# Side-chain swaps in a minibinder against a Nocardia DUF7691 protein

The binder covers a patch of helices, loops and strands on a DUF7691 domain-containing protein from Nocardia. This surface mixes aromatic and aliphatic side chains with acidic groups, arginines and exposed backbone. All structures and outcomes here are computed, and none is measured.

Target sequence: MSYIVSPYAVDLDGIRLVGSYGQEFVDAVVRSSPQQVLDRLDEAEELGLTPRDVMRQLLAGEPMDPEFGPTYGHALEVLCHHAGTLLDNAHWAGMRFRYFSMVEQALADIGVDFDPTELVLGGAPIELPPIDDFPSIGFVEHHRIDAMADTLNAVRLDRLTDDAIRGSVAEMREWARTCQAEGVGLVCFYY

Starting binder sequence: SNKSNEEMTEAEAVNLFRTGYQATKAAGASVKVLRELARAFFDGKLTSDELRAKVREHIRRVQ

Structure prediction before any mutation:
Amino acid sequence: MSYIVSPYAVDLDGIRLVGSYGQEFVDAVVRSSPQQVLDRLDEAEELGLTPRDVMRQLLAGEPMDPEFGPTYGHALEVLCHHAGTLLDNAHWAGMRFRYFSMVEQALADIGVDFDPTELVLGGAPIELPPIDDFPSIGFVEHHRIDAMADTLNAVRLDRLTDDAIRGSVAEMREWARTCQAEGVGLVCFYY
Amino acid sequence: SNKSNEEMTEAEAVNLFRTGYQATKAAGASVKVLRELARAFFDGKLTSDELRAKVREHIRRVQ
């Protein structure tokens, strides 16, 4: 079974307005979202809720079902897709969880202290009902992006001998550079 | 691949480390112990039961 990291460059101040958005914004988010992104909310049909209902719960502050945390994690990704930019992740698809440790070790072997696991296990930038499975969520505050970029910019990619790891590190470097250039944070979903 | 009769699923490993990372960050502590545990586990030096015990012990220590 293979998993994916979906990284978003997004303004966390906007994300943190969840609970206070109005119905026009809820409608705009749903209308603008690709069906394949909205389909991740389909589990909520067990509660009789449409994707629009789920987004209204998150964005407008209506009560969320505490046993459906994964659904609201995916709803946060719908918001990130609307309000931010999905970054390239070709080298963060089709891997097992152990891959994070392999990347961390390869960086440590060349003297770079960076752990990609923190990007996906650190928790969401807003409070959500508990998620005991997937998606796993992590984020980097805007004011921490410079440090991430500095660390990854120092990597000598030619010293990473594994092609997949080199590509993954180069992608993370571009994630940090994009967030830095746009003045925004990074939110990552692992599923 | 299974390293013991009690091998974790991918989701179980993710959940265990997520719990560990979040507890460690909330306490303001270093995640280096969790990094070392992950390396040891994926290198086959810890069984699933040993990993669970060591991650739980770490969480208790930082809380």

The 63-residue binder meets the target with its first two helices. Each variant is built on the baseline, the best design so far, and compared with it.

## D49E

Benchmarked against the baseline, the D49E variant ranks about equally for predicted binding. The swap lengthens an acidic side chain on binder helix 3, where neither version makes lasting contact with the target. The starting design remains the baseline.

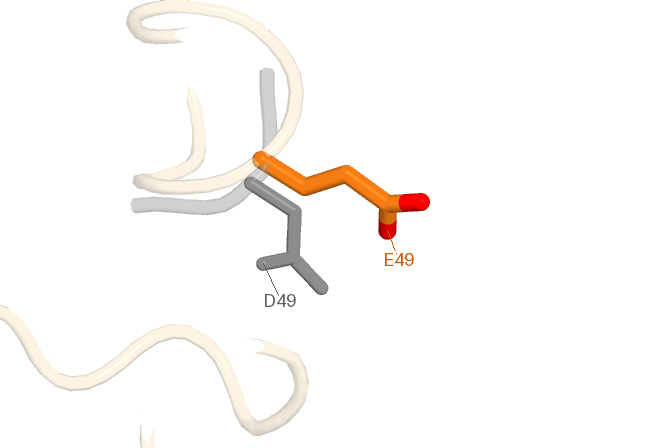
D49E is shown with the old side chain in gray and the new in orange; target residues, blue in close-ups, are too distant to appear here. Throughout, dashed lines are the polar contacts of just the one model drawn; the description keeps to bonds found in a majority of the models.

## Y21R

Given Y21R, binding is expected to diminish. On binder helix 1, Y21 hydrogen-bonds to target D115 and rests against T117, E118 and L121. Arginine keeps the L121 contact and forms a salt bridge with E118, but gives up the others, while neighboring binder Q22 loses its hold on target L121 and G122. The new charge pair apparently cannot replace a broad ring, so Y21 stays.

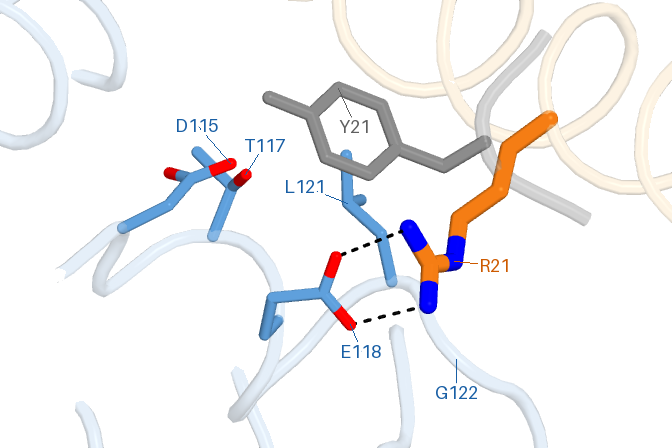
Y21R is shown with target D115, T117, E118, L121 and G122.

## F42W

With F42W, predicted binding improves. On binder helix 2, F42 lies against target F97, R98 and S101. Tryptophan gives up S101, keeps the others and adds a backbone hydrogen bond to R98. Elsewhere, binder Y21 settles against target D115, binder K25 reaches target E118, and binder R35 trades its salt bridge with D115 for one with E104. The gain may come from the larger ring or from these wider adjustments. F42W joins the baseline.

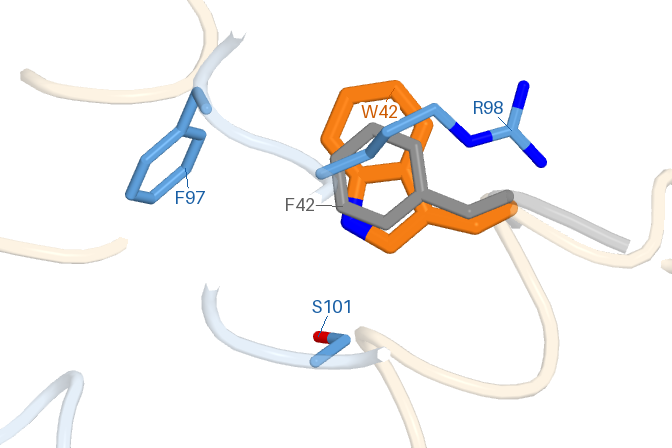
F42W is shown with target F97, R98 and S101.

## R18Y and Q22Y

What R18Y and Q22Y do together is reduce predicted binding. On binder helix 1, R18 hydrogen-bonds to the backbone of target I131 and D133, a job suited to arginine's long reach and multiple donors. Y18 lies against target L121, G123 and S136 without those bonds, while binder position 22 keeps G123 but loses G122. The missing bonds are a plausible cause, although the swaps are not separated. Neither is kept.

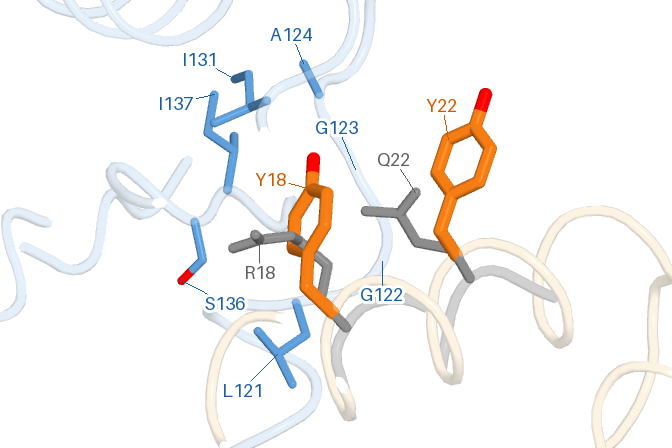
R18Y and Q22Y are shown with target residues including L121, G122, G123, I131 and S136.

## V14P and F17Y

With V14P and F17Y included, the binder is predicted to fall far below the baseline. Both sit on helix 1, where V14 nestles among target F97, F134 and Y190, and F17 also meets F97. The variant cannot be placed reliably on the target, so its contacts are unknown. Proline may disrupt the helix, and tyrosine may bring a hydroxyl into a nonpolar spot. Both swaps are dropped.

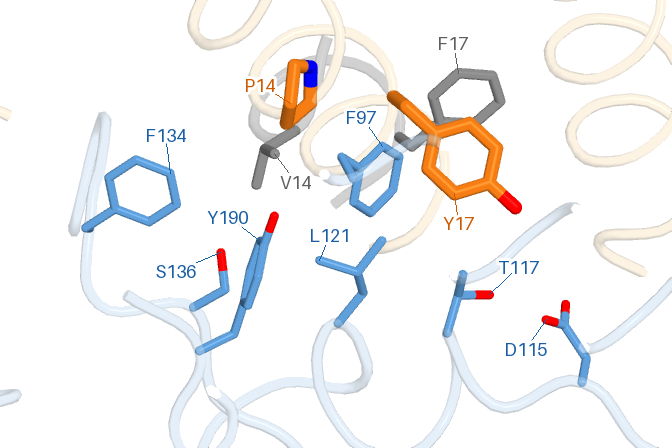
V14P and F17Y are shown with target residues including F97, L121, F134 and Y190.

## Y21S

Set against the baseline, Y21S ranks lower for predicted binding. The binder's tyrosine spans target D115, T117, E118 and L121, whereas serine only grazes L121. Binder A13, Q22 and K25 also lose contacts. Serine retains a hydroxyl but has little reach, and together with Y21R this suggests that the ring is what counts. Y21 stays.

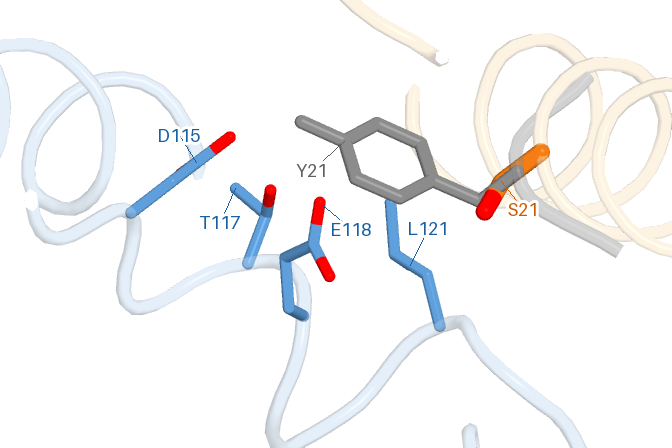
Y21S is shown with target D115, T117, E118 and L121.

## E10W and R35V

Given E10W and R35V, much weaker binding is expected. In the baseline, E10 on binder helix 1 forms a salt bridge with target R96, and R35 on helix 2 pairs with target E104 and D113. The swaps remove both binder charges, and no dependable bound arrangement emerges. Lost charge pairing is a reasonable explanation, but this variant cannot apportion the blame. The baseline stands.

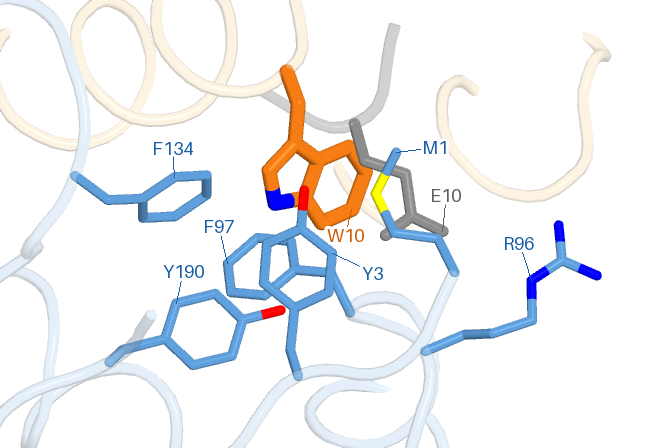
E10W is shown with target residues including Y3, R96, F97, F134 and Y190.

## E10A

With E10A alone, predicted binding suffers greatly. Alanine still touches target Y3 but loses the salt bridge and all other contact with R96. Binder W42 also loses contact with target F97. Since alanine is small and comfortable in helices, crowding or a broken helix is unlikely. The result points to the value of glutamate's own interactions, and E10 stays.

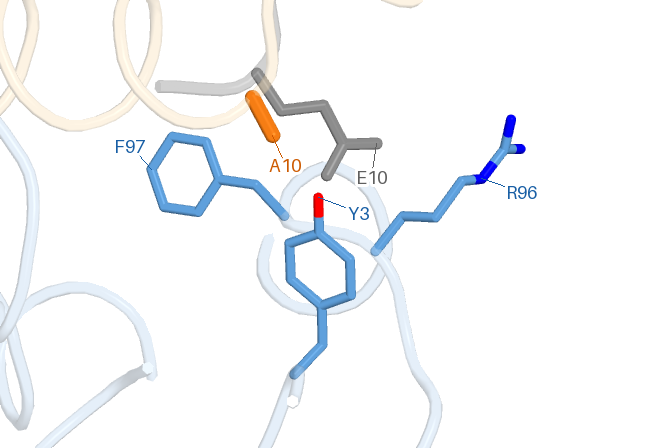
E10A is shown with target Y3, R96 and F97.

## A13I and W42F

What A13I and W42F do is boost predicted binding. On binder helix 1, position 13 touches target F97 before and after, but isoleucine offers the ring more nonpolar surface. The restored F42 regains target S101 and retains the backbone hydrogen bond to R98. Binder A11 now meets target D133, and binder R35 pairs with D115 and E118 while releasing E104.

This variant becomes the baseline. Because W42F undoes the earlier swap, only A13I separates it from the start, so its advantage over that design belongs to isoleucine, probably through a snugger fit against F97.

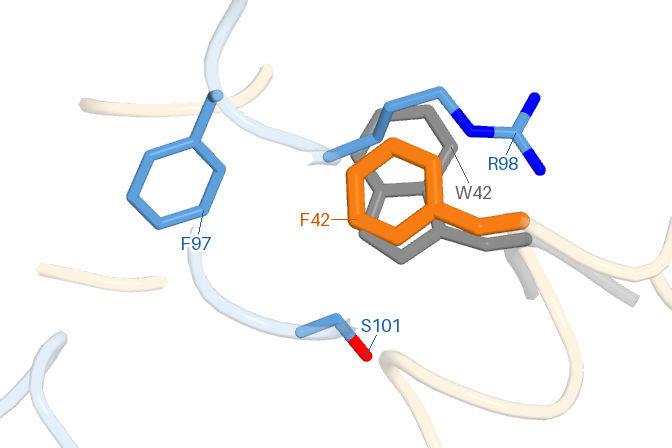
W42F is shown with target F97, R98 and S101.

## N5A

With N5A included, the binder is expected to track the baseline closely. Position 5 lies in the binder's opening loop, where neither asparagine nor alanine engages the target steadily. Removing the amide has no evident cost or benefit, and the swap is not kept.

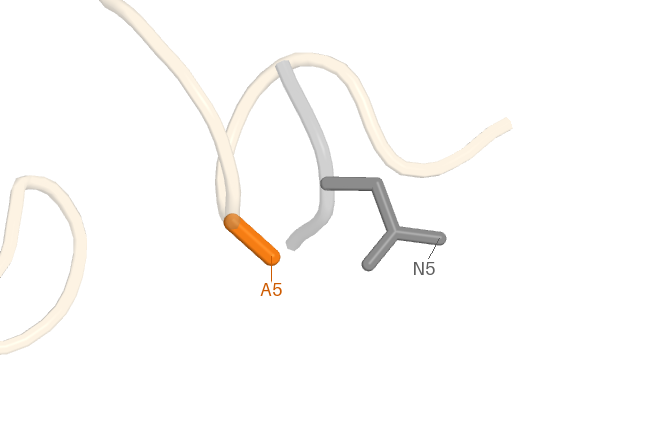
N5A is shown with no target residue near enough to draw.

## E10Y

Compared with the baseline, E10Y ranks far lower for predicted binding. Tyrosine touches target Y3, R96, F97 and F134 and hydrogen-bonds to Y190. However, it forfeits glutamate's salt bridge with R96 and hydrogen bond to the F97 backbone. As with E10A, the likely lesson is that this site needs a well-placed carboxylate, which broader contact does not replace. E10 stays.

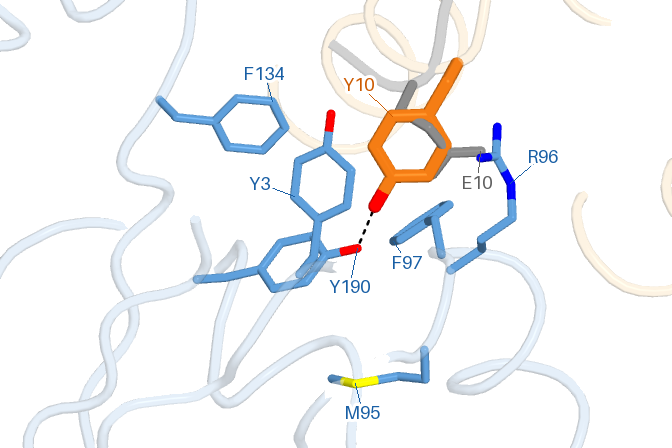
E10Y is shown with target residues including Y3, R96, F97, F134 and Y190.

## F17W and A38E

Given F17W and A38E, binding is expected to fall sharply. On binder helix 1, W17 keeps target F97 and adds L121. On helix 2, A38 only brushes target S101, and E38 makes similarly faint contact with F97 and S101. Meanwhile, binder F42 loses F97, and binder R35 loses its salt bridge with target D113. Extra bulk may crowd the F97 region, or the acid may lack a partner there. Neither swap is carried forward.

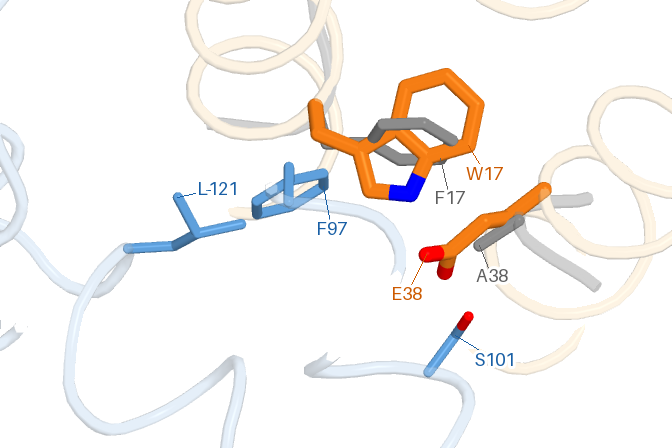
F17W and A38E are shown with target F97, S101 and L121.

## Y21F and L51V

With Y21F and L51V, predicted binding is essentially unaffected. Phenylalanine covers target E118, L121 and G122 just as tyrosine does in this baseline, where the earlier hydrogen bond to D115 is already absent. That supports the idea that the ring matters more than its hydroxyl. Position 51, on binder helix 3, has no persistent target contact in either form. The baseline is unchanged.

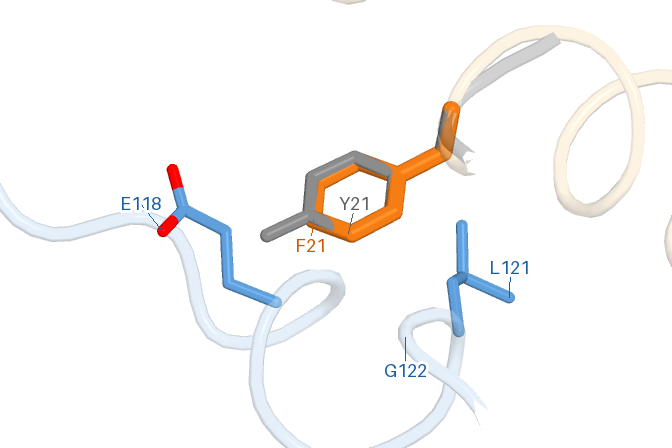
Y21F is shown with target E118, L121 and G122.

## Y21D and Q22R

The effect of Y21D with Q22R is to reduce predicted binding greatly. The ring's contacts disappear, as does the hydrogen bond from binder Q22 to the target L121 backbone. D21 and R22 merely skim target G122 and G123, respectively. The binder also shifts position, with I13 leaving target F97. Aspartate may be unwelcome near acidic target E118, though either swap could contribute. Both are discarded.

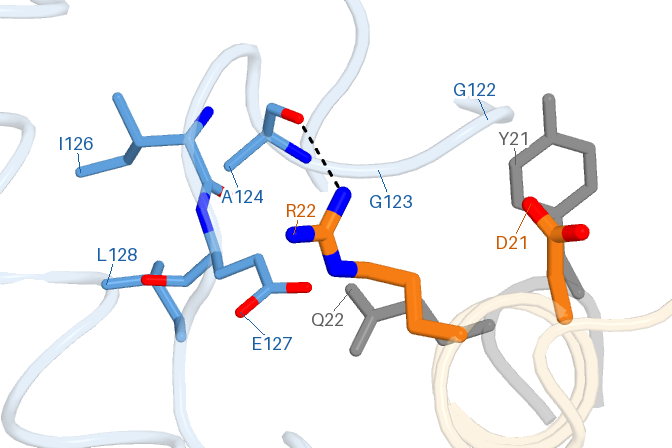
Y21D and Q22R are shown with target residues including G122, G123 and A124, with the old binder superimposed on the new pose.

## I13E and R35M

Carrying I13E and R35M, the binder is predicted to underperform the baseline. E13 hardly reaches target F97, whose ring is a poor partner for an acid. M35 lies against target E104 and D115 but cannot reproduce arginine's salt bridges with D113, D115 and E118. Binder K32 picks up D113, while binder K25 comes near the like charge of target R144. Both swaps plausibly cost something, and neither is kept.

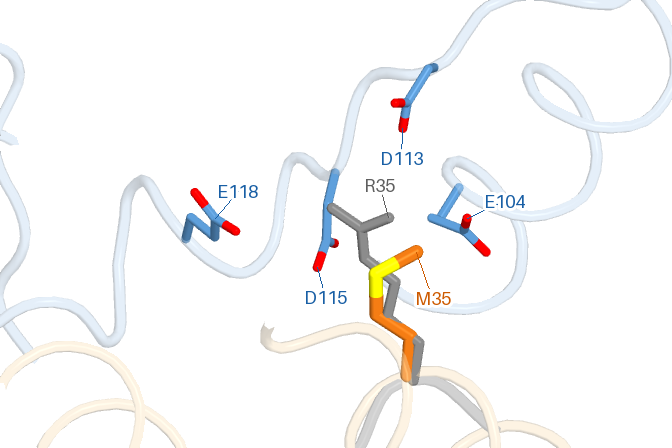
R35M is shown with target E104, D113, D115 and E118.

## S4T

Benchmarked against the baseline, S4T ranks about the same for predicted binding. Threonine adds a methyl group in the binder's opening loop, where neither residue has a stable target partner. S4 stays.

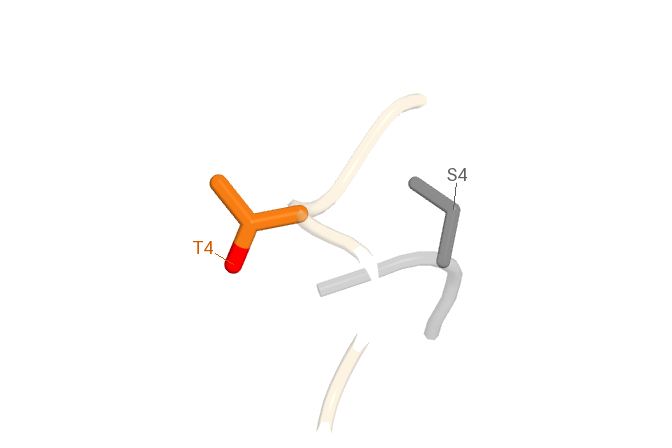
S4T is shown with the old binder superimposed on the new pose and no target residue close enough to draw.

## E10M and R18W

Given E10M and R18W, binding is expected to be greatly diminished. In the baseline, binder E10 engages target R96 and the F97 backbone, while binder R18 bonds to target S136 and the backbone of I131 and D133. The variant has no trustworthy placement, so new contacts cannot be read. Losing both polar anchors is a likely cause, consistent with earlier swaps at these positions. Neither swap is adopted.

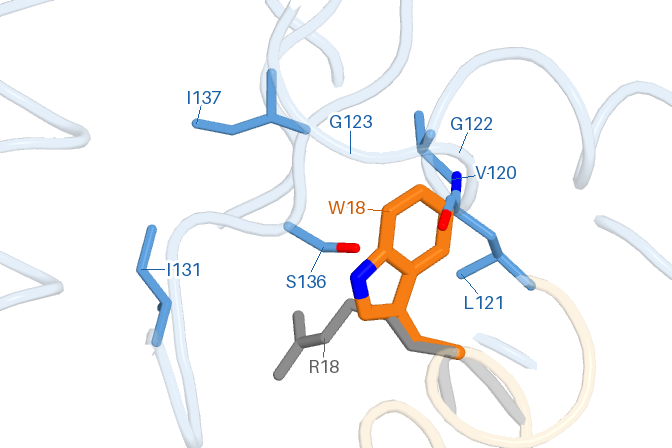
R18W is shown with target residues including L121, I131 and S136, with the variant superimposed on the earlier design's pose.

## What this target wants from a binder

The best design comes from the A13I and W42F variant and differs from the start only by A13I. It is predicted to bind better than the starting design, and its interface is modelled with confidence.

Final binder sequence: SNKSNEEMTEAEIVNLFRTGYQATKAAGASVKVLRELARAFFDGKLTSDELRAKVREHIRRVQ

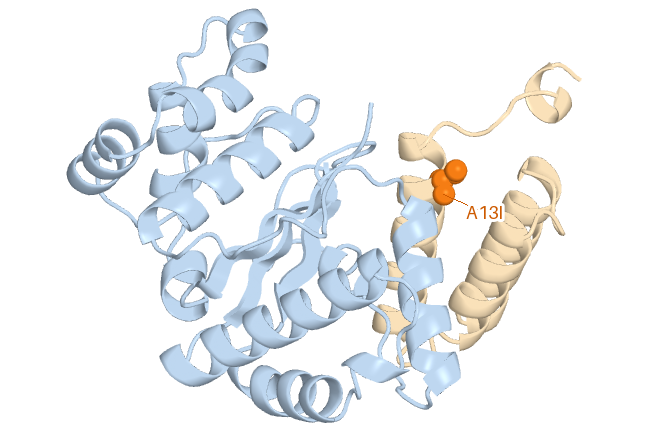
The final complex is shown with the target in pale blue, the binder in pale orange and the A13I side chain as orange spheres.

The predictions favor nonpolar cover around target F97, supplied by binder I13, V14, F17 and F42. Isoleucine is preferred to alanine at position 13. Position 42 accepts phenylalanine or tryptophan; tryptophan ranks higher alongside A13 and is untested with I13. Position 21 favors an aromatic ring over target E118 and L121, with the hydroxyl apparently optional.

They also favor specific polar partners. The clearest is binder E10, facing target R96 and the F97 backbone. Arginine appears to suit binder position 18, beside the target's loop backbone, and position 35, beside its acidic cluster, although that evidence comes from paired swaps.

The predictions argue against replacing E10 with alanine or tyrosine, or trading the ring at position 21 for a small or charged side chain. The pairs V14P with F17Y and F17W with A38E are also strongly disfavored. The swaps tried away from the interface, at binder positions 4, 5, 49 and 51, offer no predicted gain.